# Side-chain changes in a minibinder against 6-carboxy-5,6,7,8-tetrahydropterin synthase

The binder covers a surface of 6-carboxy-5,6,7,8-tetrahydropterin synthase (Bacteroidota/Chlorobiota group) formed by loops, short strand segments and helix edges, where aromatic and polar side chains lie among charged ones. All structures and binding changes described here are computed, not measured.

Target sequence: MIFITRREHFSCSHKLENPDLNLNENKEIFGKCNNFHGHNYYLEVTLTGEVNPKSGYVMDLKKLKEIIHSEILNKIDHQYLNELEMFKGIIPTTENMAMVFWKILKEKIKGDGNPVKLFSIKLYETEKNYVEFRGE

Starting binder, 83 residues: GLVREAEKSFEEAKEFLKEVVKRKKLPKEEARQVYSRALFLLIMGSGYGKYSEEDKDKVEAILEEYKKKLEELFKELGAEVIR

Structure prediction before any mutation:
């Protein structure tokens, strides 16, 4: 079983807040993250699938890069996440970001006549701290 | 200090918003991204995360005020912001 990974980076800002809770509850739950702040993220998108005998690829990594940029990075890099449509009604925690990215990319990942699927999203909040989501 | 840095960031975010939106009415999704980018400039230019605990509350209040002013400006420029 072959796994291929593309790693990207981006910067964005956010404020972690549940609009259904009061100020004190939000401060208790989110602490410092209930203030405006930002991160430099690393995003790793991992696919698995069968090698296409015509090309020798699971998927061309240049094409994977283009999908990640068009669907994710061009929309979120240098943005305040709370105002973006993709996070409407969603607290933009690292966990929720990873799940939103999965949902978007799962619909766009397709082989060229060969089986290919999204295997995992790893989203690094720092170089050392990450969330990994493998779908359901 | 911190108030001056936040004010400078606000002026930069305001000029960015005016320059991008002023020339033509943007489609709704592009306008939201422009507004989101202006807020990023405000937050990142204010030196977030570099404050003492005491200064953090002051800067947060200032950023909330400036965010409201940017939203008002965005609405005045004829761009729609999703509520």
């Amino acid at each position: 079983m072959i796994f291929i990974t593309r790693r990207e980076h981006f910067s964005c800002s956010h404020k972690l807040e549940n609009p259904d809770l009061n100020l004190n509850e939000n401060k208790e739950i989110f602490g410092k993250c209930n203030n405006f702040h930002g991160h430099n993220y690393y995003l790793e998108v991992t696919l698995t699938g069968e090698v296409n005998p015509k090309s020798g690829y699971v998927m061309d990594l240049k094409k994977l890069k283009e999908i990640i940029h068009s669907e994710i990075l061009n929309k979120i890099d240098h943005q305040y996440l709370n105002e973006l449509e993709m996070f409407k009604g969603i607290i933009p925690t690292t966990e929720n970001m990873a799940m939103v990215f999965w949902k978007i990319l799962k619909e766009k990942i397709k082989g060229d006549g060969n089986p290919v699927k999204l295997f995992s999203i790893k989203l690094y909040e720092t170089e050392k701290n990450y969330v990994e989501f493998r779908g359901e | 200090g911190l108030v001056r840095e936040a004010e400078k960031s606000f002026e930069e975010a305001k000029e960015f918003l005016k320059e991008v939106v002023k020339r033509k009415k943007l489609p709704k999704e592009e306008a939201r991204q422009v507004y989101s980018r202006a807020l990023f400039l405000l937050i990142m230019g204010s030196g977030y995360g570099k404050y003492s605990e005491e200064d953090k509350d002051k800067v947060e209040a200032i950023l909330e005020e400036y965010k409201k002013k940017l939203e008002e400006l965005f609405k005045e420029l004829g761009a729609e912001v999703i509520r």

Each design modifies the reference, meaning the best binder so far, initially the starting sequence. Positions refer to the binder, while residues written with a letter and number belong to the target unless stated otherwise.

## Design 1

One would expect the variant with Y to E at position 48 and L to D at 63 to bind far more weakly than the reference. No reliable pose emerges. The original loop tyrosine rests on H37 and the helix 3 leucine on F36, so carboxylates may be poor partners for these rings.

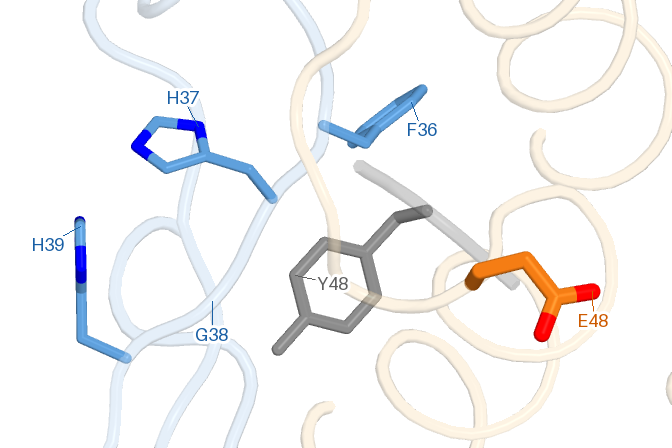
Y to E at 48, overlaid on the reference pose near F36, H37 and G38, with the old side chain gray, the new orange and target residues blue. The close-ups each come from a single predicted structure, whose polar contacts are dashed; some don't hold up in repeat predictions, and the text doesn't count them.

## Design 2

The binder with Y to L at position 48, E to Q at 53, E to N at 60 and V to L at 81 is expected to bind about as avidly as the reference, which is retained. The new loop leucine contacts F36 instead of H37. Position 60 loses its salt bridge with K15 but still hydrogen-bonds to the F36 backbone, suggesting that the bridge is dispensable.

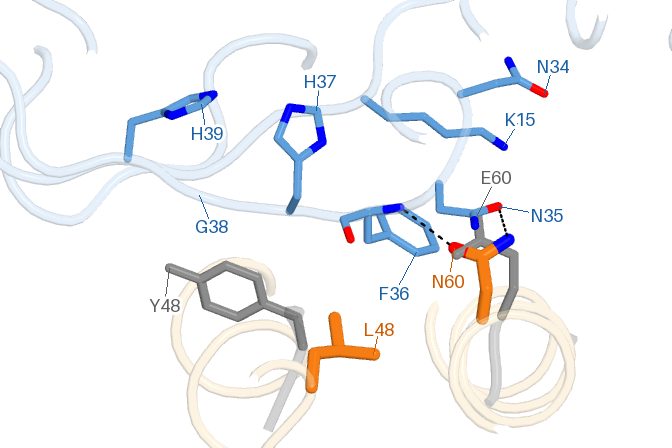
E to N at 60 and Y to L at 48, near K15, N35, F36 and H37.

## Design 3

Changing S to V at position 36, R to S at 37, E to H at 60 and E to F at 64 is predicted to compromise affinity severely. The complex cannot be modelled with confidence. Among several possible causes, valine lacks the hydroxyl of the helix 2 serine, which hydrogen-bonds to Q79 and the Y80 backbone.

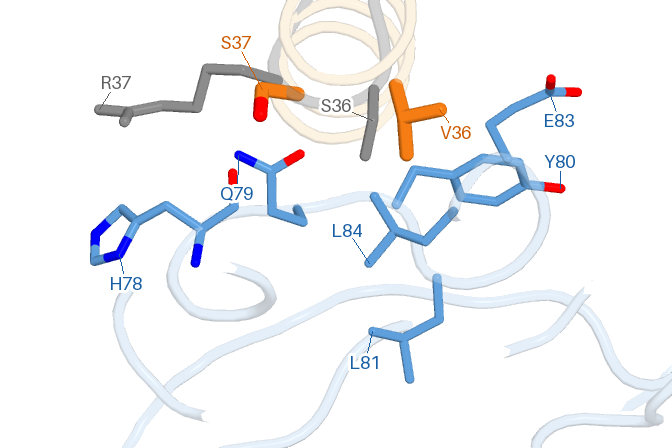
S to V at 36 and R to S at 37, overlaid on the reference pose near H78, Q79 and Y80.

## Design 4

The predicted effect of F to Y at position 40 and K to L at 56 is stronger binding. The helix 2 tyrosine keeps the ring contacts with S11, C12, H78 and Q79 and adds a hydrogen bond to S11. On helix 3, leucine lies against K32, replacing a like-charge pairing. Either could help, and both carry forward.

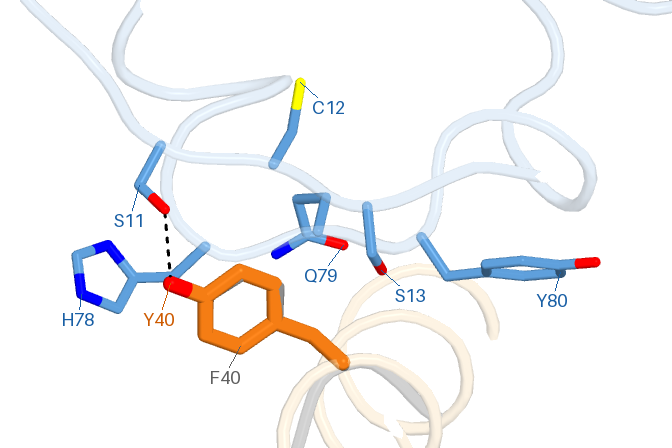
F to Y at 40, near S11, C12, H78 and Q79.

## Design 5

With S to K at position 36, Y to F at 40, Y to F at 48 and E to D at 64, one would expect much weaker binding than for the reference. No dependable pose results. Phenylalanine at 40 is compatible with the starting complex, so suspicion falls elsewhere, particularly on a long lysine replacing the small serine against Y80.

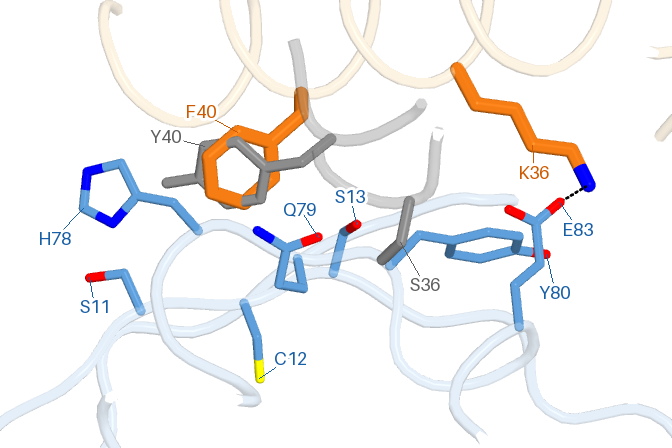
Y to F at 40 and S to K at 36, near S11, Q79 and Y80.

## Design 6

The binder with Y to R at position 48, E to N at 64 and K to E at 67 is expected to bind far less avidly. Its placement is uncertain. The changes remove the groups that form salt bridges with K15 and E83, and the new glutamate may repel E83.

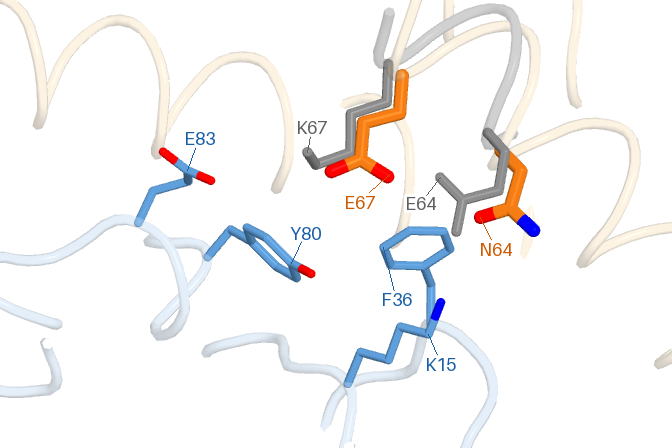
K to E at 67 and E to N at 64, near K15, F36 and E83.

## Design 7

Changing R to E at position 23, D to E at 55, E to D at 60 and K to R at 67 is predicted to boost affinity, and this design becomes the reference. The shorter aspartate gives up K15 but keeps hydrogen bonds to N35 and the F36 backbone. Nearby, binder D57 engages K27 and N35, a plausible source of the gain. The other three new residues make no lasting target contact here.

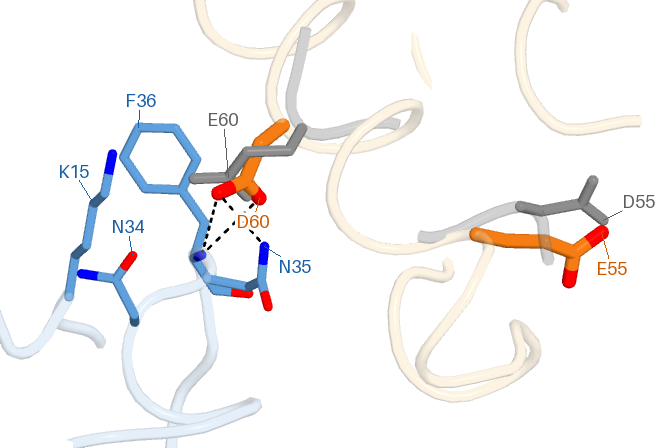
E to D at 60 and D to E at 55, with K15, N35 and F36.

## Design 8

The computed effect of E to Q at position 29, Y to W at 40, E to R at 53 and D to N at 57 is weaker binding. Tryptophan preserves the hydrogen bond to S11 and also reaches S13. However, asparagine reduces the K27 salt bridge to a hydrogen bond, and arginine brings positive charge beside K32, so electrostatics may be responsible.

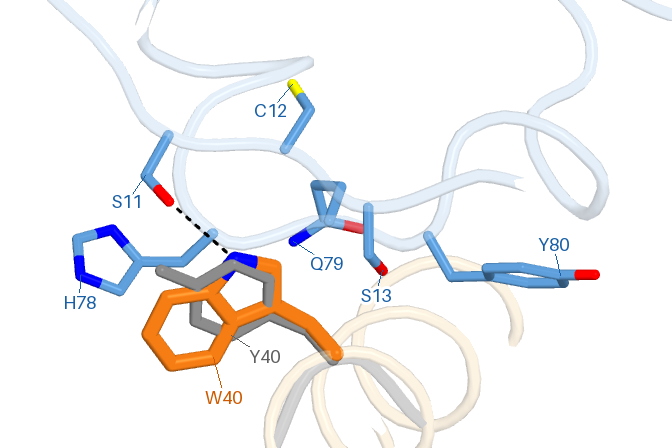
Y to W at 40, near S11, S13 and H78.

## Design 9

One would expect Y to F at position 35, F to M at 74 and V to I at 81 to give tighter binding, and all three carry forward. Phenylalanine rests on E83 as tyrosine does, isoleucine grazes it, and methionine makes no persistent target contact. Binder R32 gains a hydrogen bond to the E83 backbone and binder S36 now touches E83, hinting that helix 2 sits more snugly.

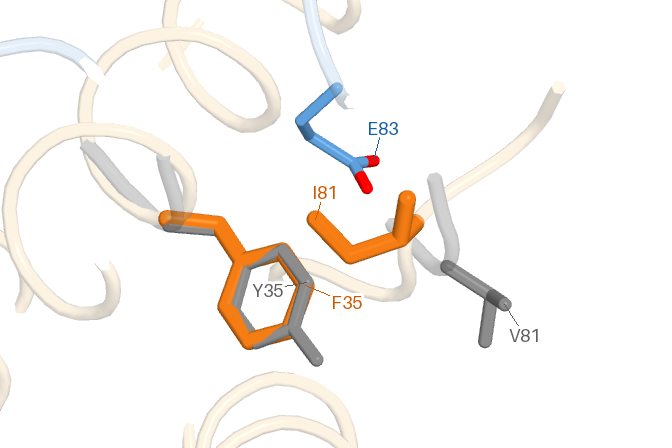
Y to F at 35 and V to I at 81, with E83.

## Design 10

The binder with Q to E at position 33, I to N at 43 and L to F at 56 is expected to bind much less avidly than the reference. Glutamate cannot donate the glutamine's hydrogen bonds to the N74 and K75 backbones. Polar asparagine keeps S13 and F36 but loses H37 and Y80, probably weakening the packing among these rings.

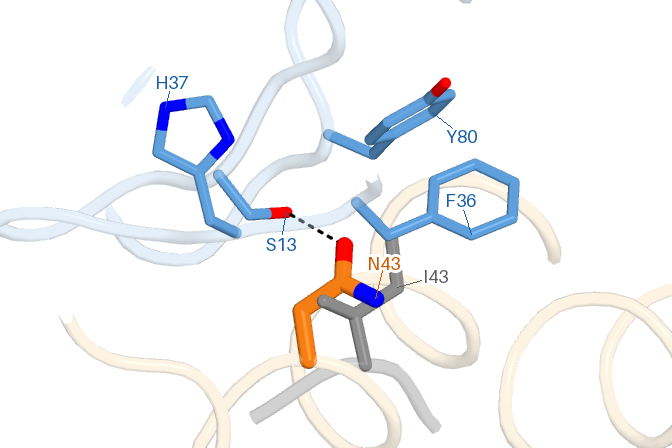
I to N at 43, near S13, F36, H37 and Y80.

## Design 11

Changing I to A at position 43, E to L at 53, D to E at 57 and E to A at 64 is predicted to compromise affinity sharply. Alanine at 43 reaches only F36, presumably leaving a gap. The longer glutamate at 57 only brushes K27 and N35, so charge alone appears insufficient there.

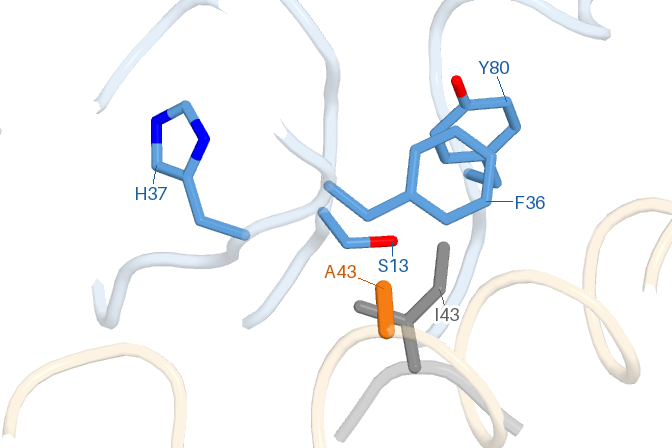
I to A at 43, near S13, F36, H37 and Y80.

## Design 12

The modelled effect of Q to R at position 33, Y to M at 48, D to T at 60 and L to I at 63 is weaker binding. Isoleucine still contacts F36, but backbone hydrogen bonds disappear at three sites: N74 and K75 (position 33), G38 (48) and F36 (60). Their combined loss may explain the decline.

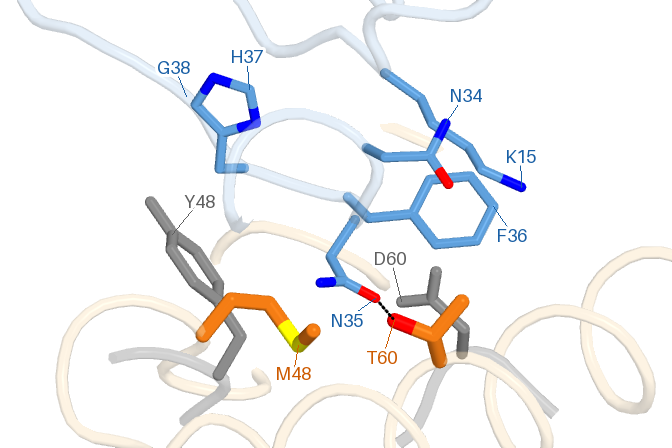
D to T at 60 and Y to M at 48, near N35, F36 and G38.

## Design 13

With L to K at position 56, D to E at 60 and I to V at 81, one would expect weaker binding. These reversions restore the K15 salt bridge, but lysine scarcely touches K32 and N35, and binder D57 loses K27 and N35. Contacts around N35 may be worth more than the bridge.

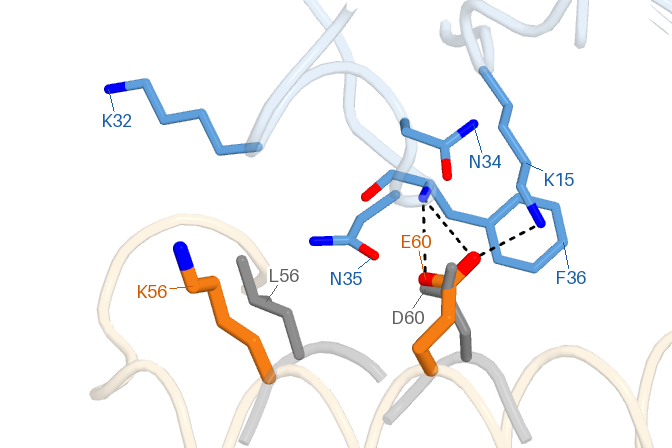
D to E at 60 and L to K at 56, near K15, K32 and N35.

## Design 14

The binder with F to L at position 35, Y to K at 40, M to L at 44 and E to Y at 53 is expected to bind far less avidly. No credible pose is found. Flexible, charged lysine probably cannot replace the ring against C12 and H78, although the methionine touching S13 and G38 is also gone.

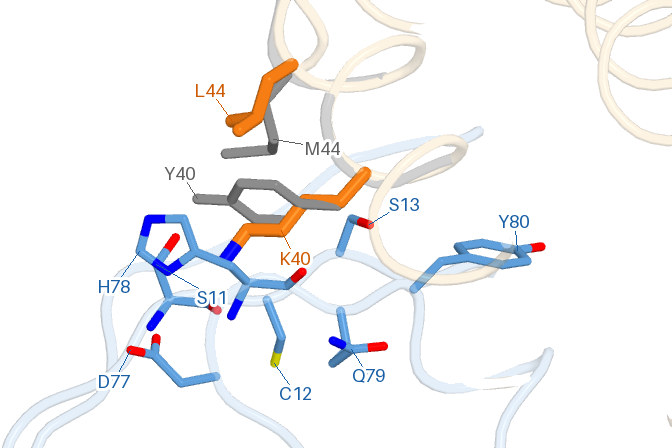
Y to K at 40 and M to L at 44, overlaid on the reference pose near C12, S13 and H78.

## Design 15

Changing Q to W at position 33, R to Y at 37 and I to Y at 43 is predicted to compromise affinity greatly. Position 37 still meets H78, but tryptophan loses the backbone bonds to N74 and K75, and position 43 loses S13 and H37. Binder Y48 shifts from G38 toward K32, suggesting that the added bulk displaces the binder.

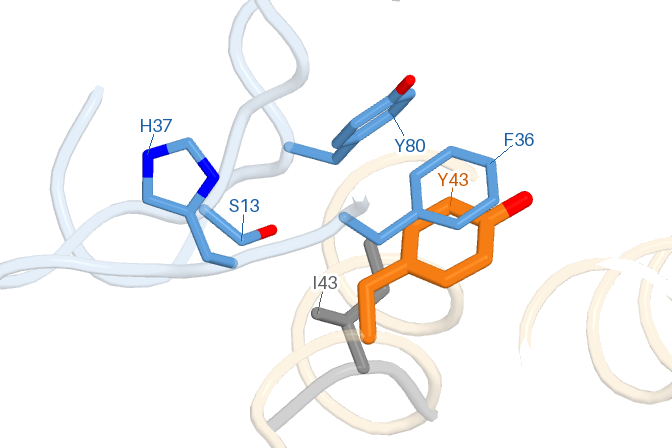
I to Y at 43, near S13, F36, H37 and Y80.

## Design 16

The predicted effect of Q to N at position 33, S to P at 36, L to R at 56 and D to N at 57 is much weaker binding. Proline keeps the backbone-to-backbone bond with Y80, but loses the serine's other hydrogen bonds and may distort helix 2. The shorter amide at 33 misses N74, and position 57 loses its salt bridge with K27.

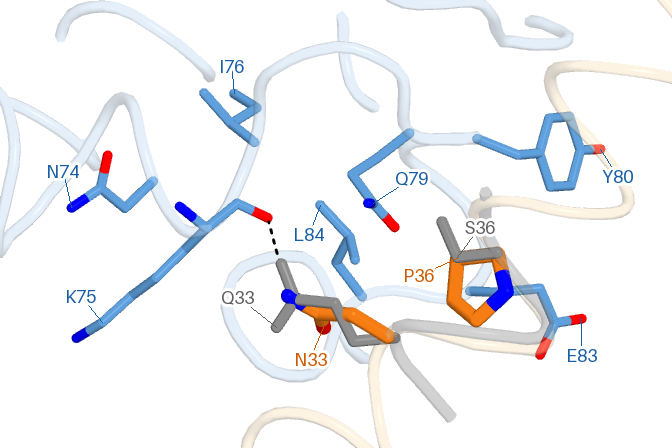
S to P at 36 and Q to N at 33, near N74, K75, Q79 and Y80.

## Design 17

One would expect L to Y at position 39, Y to R at 40, D to R at 57 and L to Y at 63 to give far weaker binding. The model yields no trustworthy pose. Tyrosines may crowd Y80 and F36 where leucines fit, while the arginines remove the ring beside H78 and reverse the charge facing K27.

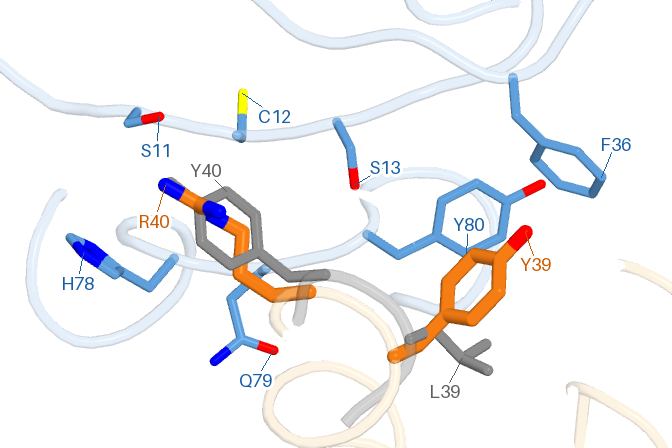
Y to R at 40 and L to Y at 39, overlaid on the reference pose near F36, H78 and Y80.

## Design 18

The binder with L to Q at position 39 and Y to H at 48 is expected to bind less avidly. Glutamine still contacts Y80 and adds a hydrogen bond to E83, but binder R32 and R67 lose their salt bridges with E85 and E83, respectively. Histidine keeps H37 yet misses the G38 backbone. These losses apparently outweigh the new bond.

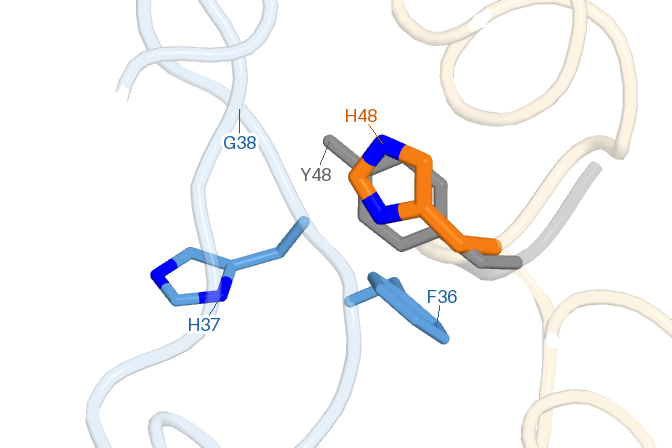
Y to H at 48, near F36, H37 and G38.

## Design 19

Changing Y to L at position 40, Y to F at 48 and D to E at 60 is predicted to compromise affinity severely, leaving the pose unresolved. Earlier complexes accommodate glutamate at 60, which points to the lost tyrosines and their hydrogen bonds to S11 and G38.

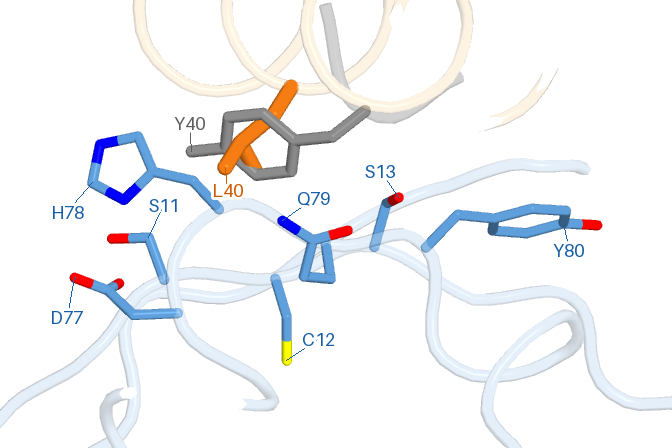
Y to L at 40, near S11, C12, H78 and Q79.

## What the target favors

Design 9 is the best overall, with a confidently modelled interface and predicted binding far stronger than that of the starting binder.

Final sequence: GLVREAEKSFEEAKEFLKEVVKEKKLPKEEARQVFSRALYLLIMGSGYGKYSEEELDKVDAILEEYRKKLEELMKELGAEIIR

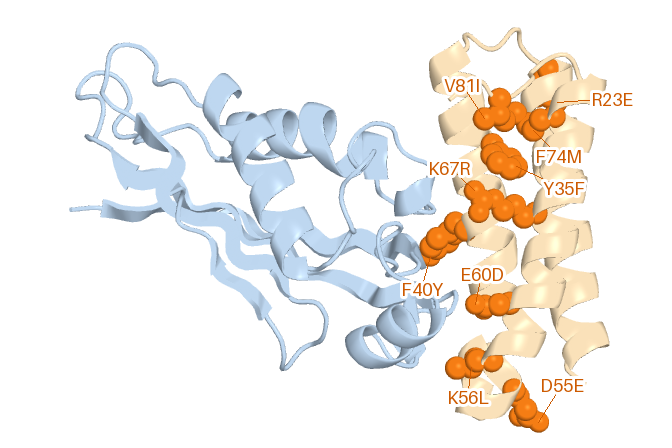
The final complex, with the target pale blue, the binder pale orange and side chains that differ from the start as orange spheres.

Every design combines changes, so individual preferences are inferences. On helix 2, the predictions favor glutamine at 33 for the N74 and K75 backbones, a small serine at 36 for Q79 and Y80, and an aromatic ring at 40, preferably tyrosine to reach S11. Medium-sized hydrophobic residues at 39, 43 and, on helix 3, 63 suit the rings of F36 and Y80. In the loop, tyrosine at 48 meets H37 and G38, although leucine is tolerated in one combination.

Around K27, K32 and N35, the predictions favor leucine at 56 and short aspartates at 57 and 60, while arginines at 32 and 67 complement E85 and E83. They disfavor replacing the serine at 36, removing the ring at 40, putting small, polar or bulky residues at 43, and placing like charges against the target's lysines or glutamates.